How does a small helical protein hold a surface where flexible, positively charged arginines and lysines lie among prolines, leucines and aromatic rings? It has to cover the nonpolar groups without stranding charges away from water. That is the problem posed by this site on a carboxymuconolactone decarboxylase-like domain-containing protein from Actinomycetes.

Target sequence: MIKPVQDDPKLDDLAKRLPRVPNMLRVMANSPAVLDGYLGLSRSLKKGTLPAATSERIALTVGAANGCGYCVAAHTYSGKKAAGLSDAEVEAAKAGASADPKEAAAVAFARELTESRGNADPAAARAAGWSDEQILEIIALVALQTLTNYVNKVGGTENDWPPA

Starting minibinder: NDPENAGQSPEDRALFKREFGKLEARVAEVLKNVDDLDEAQAQIDEAARRFLAIAGDKLTYHQQMHAVPLLLFN

Backbone model:
């Protein structure tokens, strides 16, 4: 268990532009390097080429595969509320699937990456229409989600995401 | 008509819907049109501060968490 930080200049700055600071960020704030690195990569990937709904599907796939309850709660909420995923698509993403064939190939690749610890073949994702640029972004996102999964599981992060 | 926001006045609920909609549109515009990552961050932060100045004291817990994924750009 890692105790969440309540007072930190970086958290104070976040609180000026967030109506609430998620508990995961308070756990990460125990290391400014971890907090800054997470926010930096997350920021870069949001400017990338993956659709937001694809990114949320991948987060659900990776979080479910790694057994991160906090991460699944967070991305169930943001997947539905921010990215417009249906209940059915949230459940499918947790299983590494989707009714949309292109999305299914992305989450299958993400799941294979996670379960094999990097021994995944991008051929099916490429055949489904994901570019090499997007495949690299999927790889980076799987790593980013694995980071949050490990932080929350080792840290024992208390859920602060409402049911969606 | 959201049971998670029971007890919030219709006026405050309408305020959230309107101002969050403006925020969503502004964030989408910045992400589409502003290539520089630091400049995009600064413009989104300004929009977030404006949203919070107008609506922040009126948000329910669920509305607060609804806004977080949009604003957790950085």
């Amino acid at each position: 268990m890692i105790k969440p930080v309540q007072d930190d200049p970086k958290l104070d700055d976040l609180a000026k532009r967030l109506p609430r600071v998620p508990n995961m960020l308070r756990v990460m704030a125990n290391s400014p390097a971890v907090l800054d690195g997470y926010l930096g990569l997350s920021r870069s990937l949001k400017k990338g080429t993956l659709p937001a709904a694809t990114s949320e599907r991948i987060a659900l796939t990776v979080g479910a595969a790694n057994g991160c309850g906090y991460c699944v709660a967070a991305h169930t909420y943001s997947g539905k509320k921010a990215a417009g995923l249906s209940d059915a698509e949230v459940e499918a993403a947790k299983a590494g699937a989707s009714a949309d064939p292109k999305e299914a190939a992305a989450v299958a690749f993400a799941r294979e990456l996670t379960e094999s610890r990097g021994n995944a073949d991008p051929a099916a994702a490429r055949a489904a229409g994901w570019s090499d640029e997007q495949i690299l972004e999927i790889i980076a996102l799987v790593a980013l989600q694995t980071l949050t999964n490990y932080v929350n599981k080792v840290g024992g992060t208390e859920n602060d995401w409402p049911p969606a | 008509n959201d049971p998670e926001n029971a007890g919030q006045s219709p006026e405050d609920r309408a305020l959230f819907k309107r101002e969050f909609g403006k925020l969503e549109a502004r964030v989408a515009e910045v992400l589409k049109n502003v290539d520089d990552l630091d400049e995009a961050q600064a413009q989104i932060d300004e929009a977030a501060r404006r949203f919070l100045a107008i609506a922040g004291d009126k948000l329910t817990y669920h509305q607060q968490m609804h806004a977080v994924p949009l604003l957790l750009f950085n």

All structures and binding effects here are computed, not measured. Each round makes substitutions in the parent, the best binder so far. Residues belong to the binder unless labelled as the target's.

## Round 1

Problem: Is the L52Y variant predicted to bind more strongly than the parent?

Solution: No, far more weakly. In helix 2, L52 rests against target R17, L18 and P19. With tyrosine, no reliable bound arrangement emerges, suggesting that the larger ring fits poorly there.

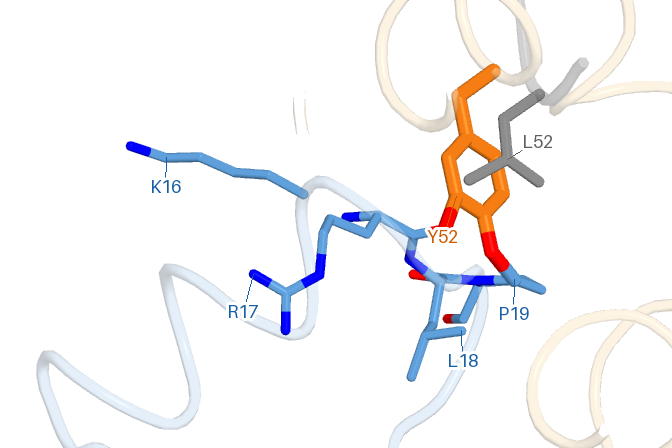
L52Y beside target R17, L18 and P19, with the old side chain gray, the new one orange and target residues blue. The close-ups each come from a single predicted structure, whose polar contacts are dashed; a bond that most other predictions lack is treated as absent in the text.

## Round 2

Problem: Tighter or looser predicted binding after D35A and Y61N?

Solution: Looser. Loop position 35 only grazes the target either way. In helix 3, Y61 lies against target R20 and P162 and hydrogen-bonds to the target's D160 backbone. Asparagine seems too short to do the same, and neighbouring Q64 also loses its hydrogen bond to target R20.

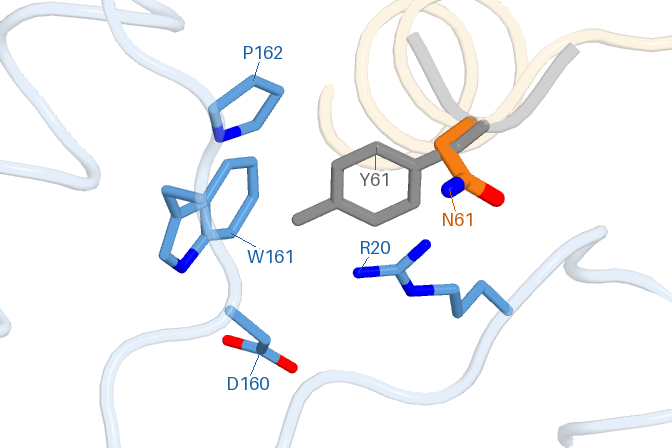
Y61N with target R20, D160, W161 and P162.

## Round 3

Problem: Evaluate the effect of L31E, L37V and H66R on predicted affinity.

Solution: It increases, and this variant becomes the parent. R66 keeps histidine's backbone hydrogen bond to target Y77 and adds a bond to the target's K81 backbone. The smaller V37 still touches target R43 and K47, while E31 retains the backbone bond to target K47. The gain comes although D38 loses its salt bridge to target R43, and no single substitution can take the credit.

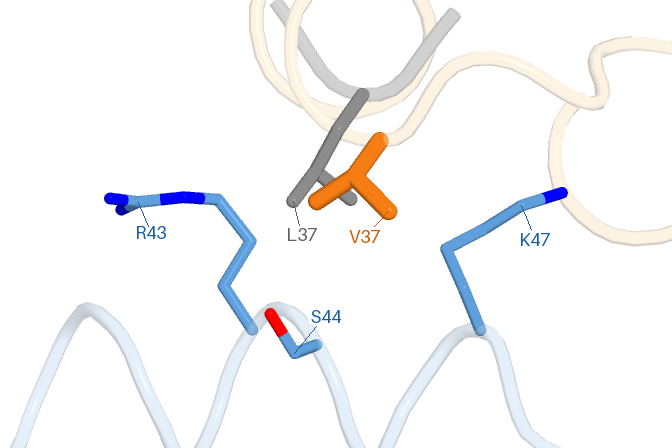
L37V with target R43, S44 and K47.

## Round 4

Problem: Assume L59M, Y61H and N74P are introduced. Is binding predicted to drop?

Solution: Yes, sharply. M59 makes fuller contact with target P19, but H61 no longer reaches target P162, and P74 loses the backbone hydrogen bond to target K46. Proline's constrained backbone may unsettle the binder's end. R66 also lets go of target K81.

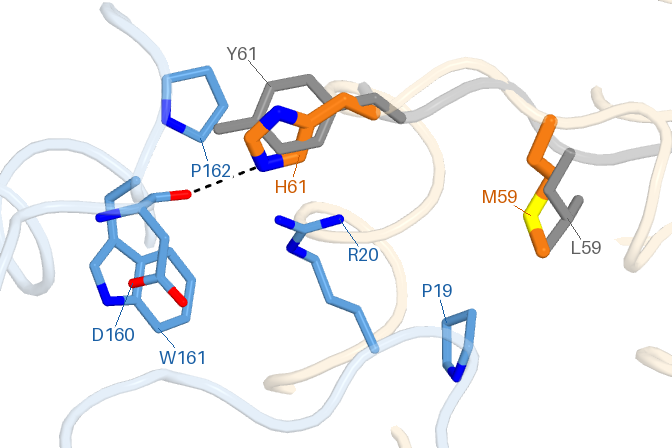
Y61H and L59M with target P19, R20, D160 and P162.

## Round 5

Problem: Is the modelled interaction likely to be reinforced by E31L and N74Q?

Solution: Yes, likely reinforced, and both carry forward. The restored L31 lies along target K46 and K47, whose hydrocarbon stems suit leucine. Q74 trades a backbone hydrogen bond to target K46 for contact with target A82, while the backbone of L71 now bonds to that lysine.

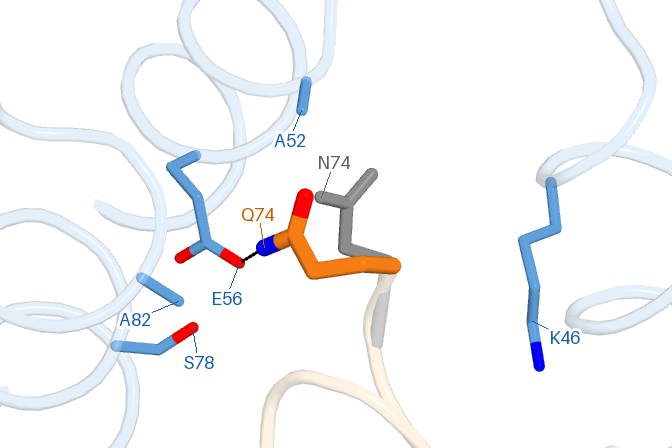
N74Q with target K46, E56, S78 and A82.

## Round 6

Problem: Is the variant with V37T, D45Y and V68A predicted to bind more strongly than the parent?

Solution: No, much more weakly, and it cannot be placed reliably on the target. In the parent, D45 forms a salt bridge with target R17, and V68 nestles among target P19, R20, P22 and W161. Removing that charge, shrinking that valine and making position 37 polar could each contribute.

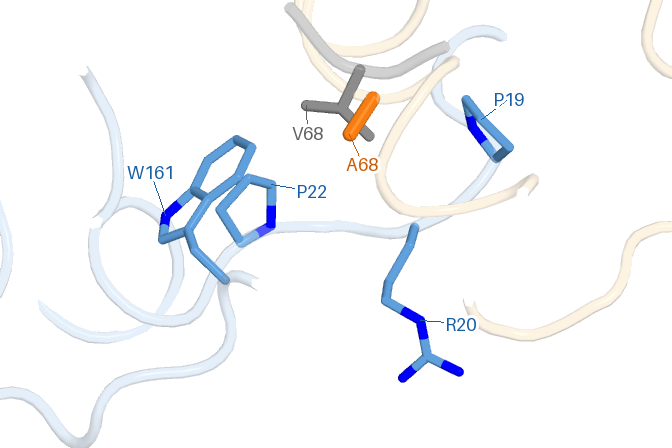
V68A laid onto the parent's pose, with target P19, R20, P22 and W161.

## Round 7

Problem: Should we expect tighter or looser binding after D45I, R49L and A67G?

Solution: Far looser in the prediction, with no dependable complex. R49 only brushes target K16 in the parent, so the other changes are likelier causes. Isoleucine cannot form a salt bridge with target R17, and glycine removes the methyl group touching target P19 while possibly loosening helix 3.

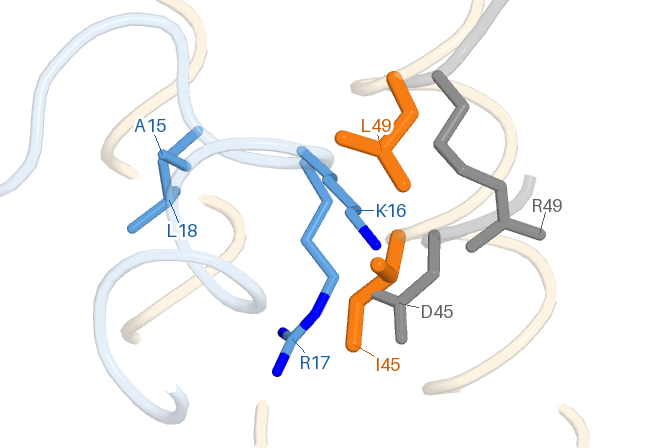
R49L and D45I laid onto the parent's pose, with target A15, K16, R17 and L18.

## Round 8

Problem: Evaluate the effect of R66W on computed affinity.

Solution: It decreases greatly. R66 runs alongside target K81 and hydrogen-bonds to its backbone. The variant has no trustworthy bound structure, so it is only an inference that a broad, rigid indole cannot fit where flexible arginine does.

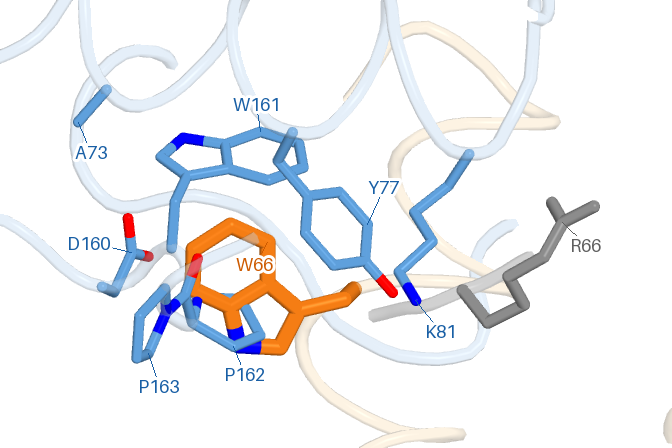
R66W laid onto the parent's pose, with target Y77, K81 and W161.

## Round 9

Problem: Suppose V30Y and Q74E are introduced. Is binding predicted to drop?

Solution: Yes, steeply. Position 30 stays at the fringe, near target K47. E74 loses glutamine's contact with target A82, and the backbone hydrogen bonds from L71 to target K46 and from L72 to target S42 disappear. The binder's end appears displaced, though either substitution could be responsible.

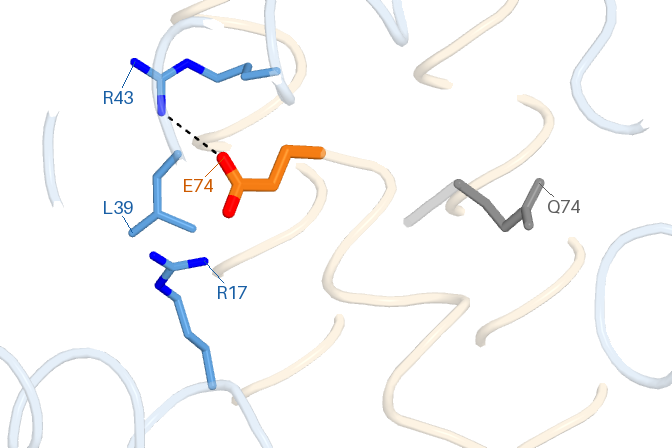
Q74E, with the parent laid onto the new pose and target R17, L39 and R43 drawn.

## Round 10

Problem: Is V37E likely to reinforce the modelled interaction?

Solution: No, it likely undermines it. Glutamate gains a salt bridge to target R43 and hydrogen bonds to target S44, while giving up valine's contact with target K47. The contacts alone do not explain the decline. Stripping water from the carboxylate may cost more than the new bonds repay.

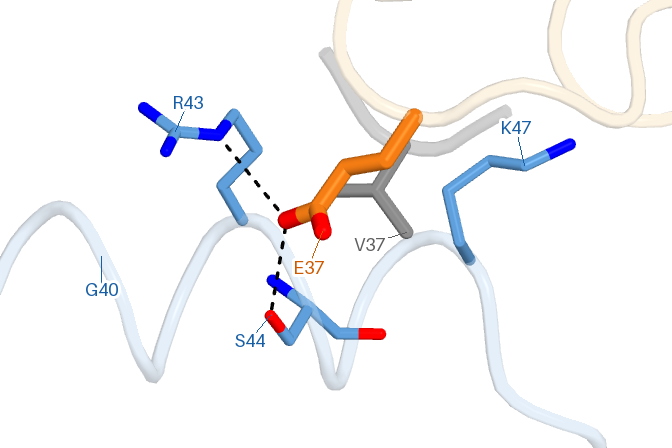
V37E with target G40, R43, S44 and K47.

## Round 11

Problem: Do V34D, Q64I and P69L make a stronger predicted binder than the parent?

Solution: No, a far weaker one. Position 34 loses its backbone hydrogen bond to target K47, as does L31. Nonpolar I64 still touches target P19 but cannot hydrogen-bond to target R20. L69 meets target Y77, S78 and W161 just as proline does, so the visible damage lies elsewhere.

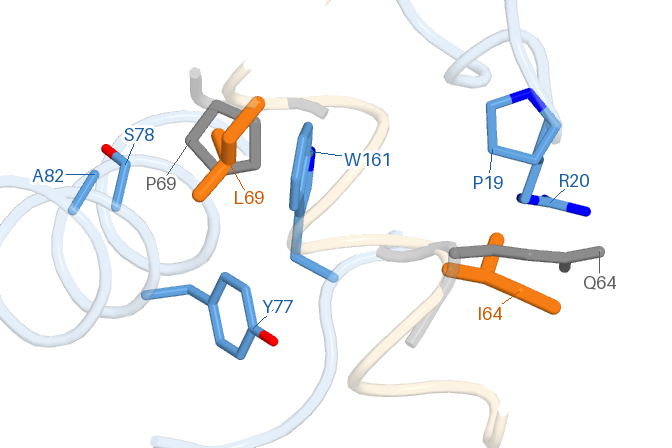
P69L and Q64I with target P19, R20, Y77, S78 and W161.

## Round 12

Problem: Tighter or looser predicted binding after P69A?

Solution: Tighter, making this the new parent. Alanine stays against target Y77 and S78 but leaves target W161. H62 and M65 regain contact with target Y77, while R66 releases target K81. Proline interrupts helical hydrogen bonding, so alanine plausibly lets helix 3 settle more comfortably.

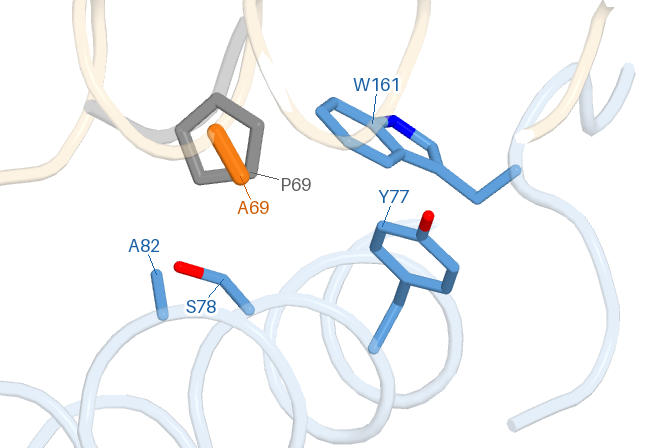
P69A with target Y77, S78, A82 and W161.

## Round 13

Problem: Evaluate how L31Y, M65R and F73P affect predicted affinity.

Solution: It falls a long way. Y31 preserves leucine's contacts. R65 gains a hydrogen bond to the target's D160 backbone, but brings a positive charge close to target R20, where methionine is neutral. P73 touches target K46 instead of covering target A74, H75, S78 and W161. Repulsion and lost aromatic packing are both plausible causes.

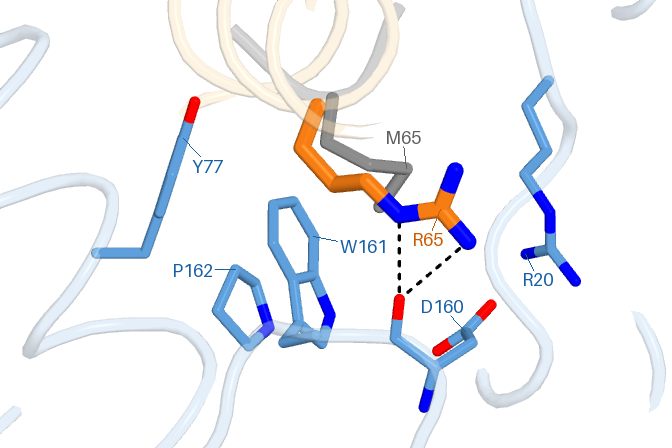
M65R with target R20, Y77, D160 and W161.

## Round 14

Problem: Assume L31D, V34A and A69L are made. Is binding predicted to drop?

Solution: Yes, by a wide margin. The larger L69 reaches target W161, but positions 31 and 34 lose their backbone hydrogen bonds to target K47, and V37 and Q41 shed contacts too. As in round 11, this edge seems to lift away, and the effect of L69 cannot be separated out.

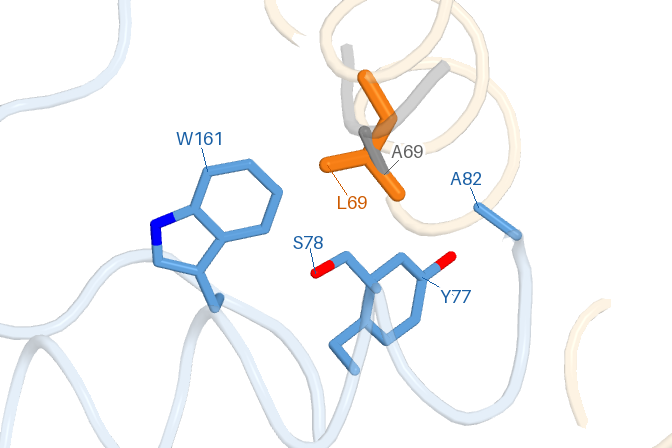
A69L with target Y77, S78, A82 and W161.

## Round 15

Problem: Are L31P, L52F and R66H likely to reinforce the modelled interaction?

Solution: No, it is likely undermined. P31 keeps its backbone bond but no longer lies along target K46 and K47. F52 retains target P19 while losing target R17 and L18, again suggesting that a ring suits this spot poorly. H66 picks up target K81, apparently without making up the difference.

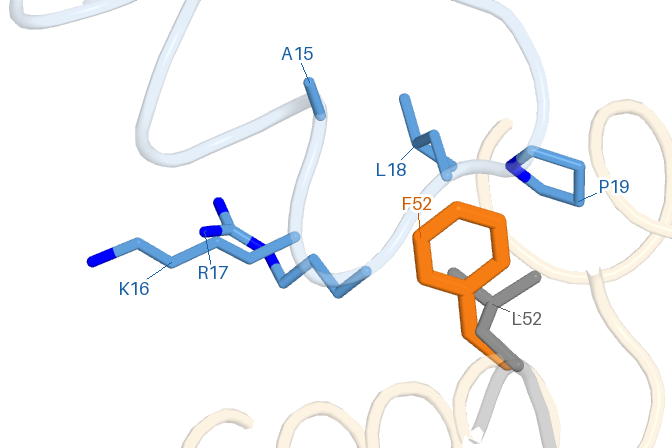
L52F with target K16, R17, L18 and P19.

## Round 16

Problem: Is the variant with Y61F and V68I predicted to bind more strongly than the parent?

Solution: No, about equally, so the parent stays. F61 loses the hydrogen bond to the target's D160 backbone but still covers target R20 and P162, and I68 keeps valine's neighbours. The ring at 61 may matter more than its hydroxyl, although I68 or new contacts from R49 to target K16 and R17 could mask a loss.

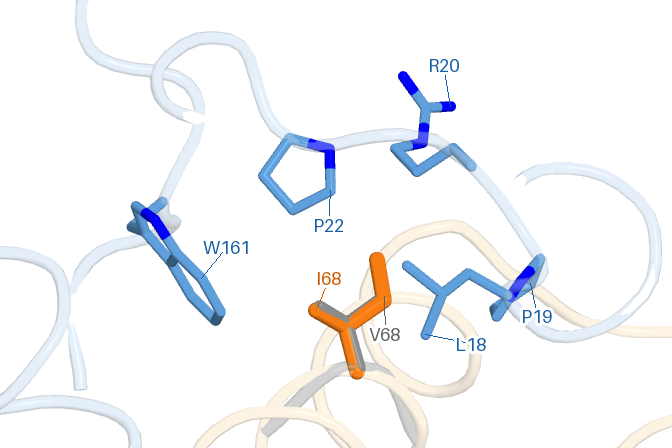
V68I with target P19, R20, P22 and W161.

## What the predictions favor

The best design comes from round 12. It differs from the start by L37V, H66R, P69A and N74Q, and is predicted to bind far better, with a confidently modelled interface.

Final sequence: NDPENAGQSPEDRALFKREFGKLEARVAEVLKNVDDVDEAQAQIDEAARRFLAIAGDKLTYHQQMRAVALLLFQ

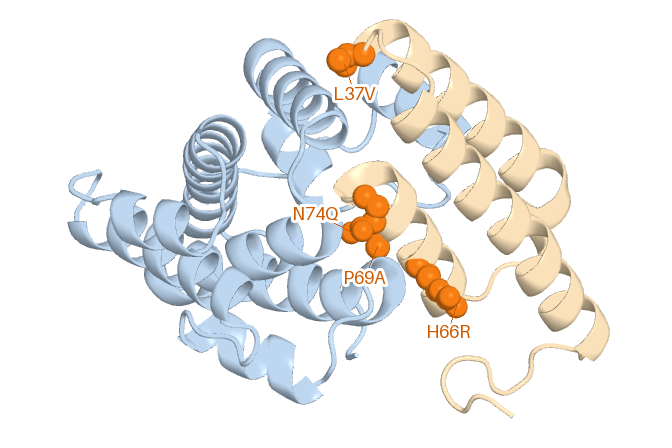
The final complex, with the target pale blue, the binder pale orange and side chains that differ from the start as orange spheres.

Helix 3 carries most of the interface. There the predictions favor a six-membered aromatic ring at 61, a hydrogen-bonding glutamine at 64, and nonpolar side chains at 65, 68 and 73 around target W161. Arginine serves at 66, alanine beats proline at 69, and neutral glutamine suits the end of the chain. Elsewhere they favor leucine at 31 and valines at 34 and 37 beside target K47, with aspartate at 45 and leucine at 52 beside target R17.

Single substitutions argue against tyrosine at 52, tryptophan at 66 and glutamate at 37. Combined substitutions warn, less decisively, against a positive charge at 65, shrinking 61, 68 or 73, removing the charge at 45, and disturbing the backbone bonds to target K47. Despite this site's many positive charges, the predictions mostly favor well-fitted nonpolar contact over additional acidic residues.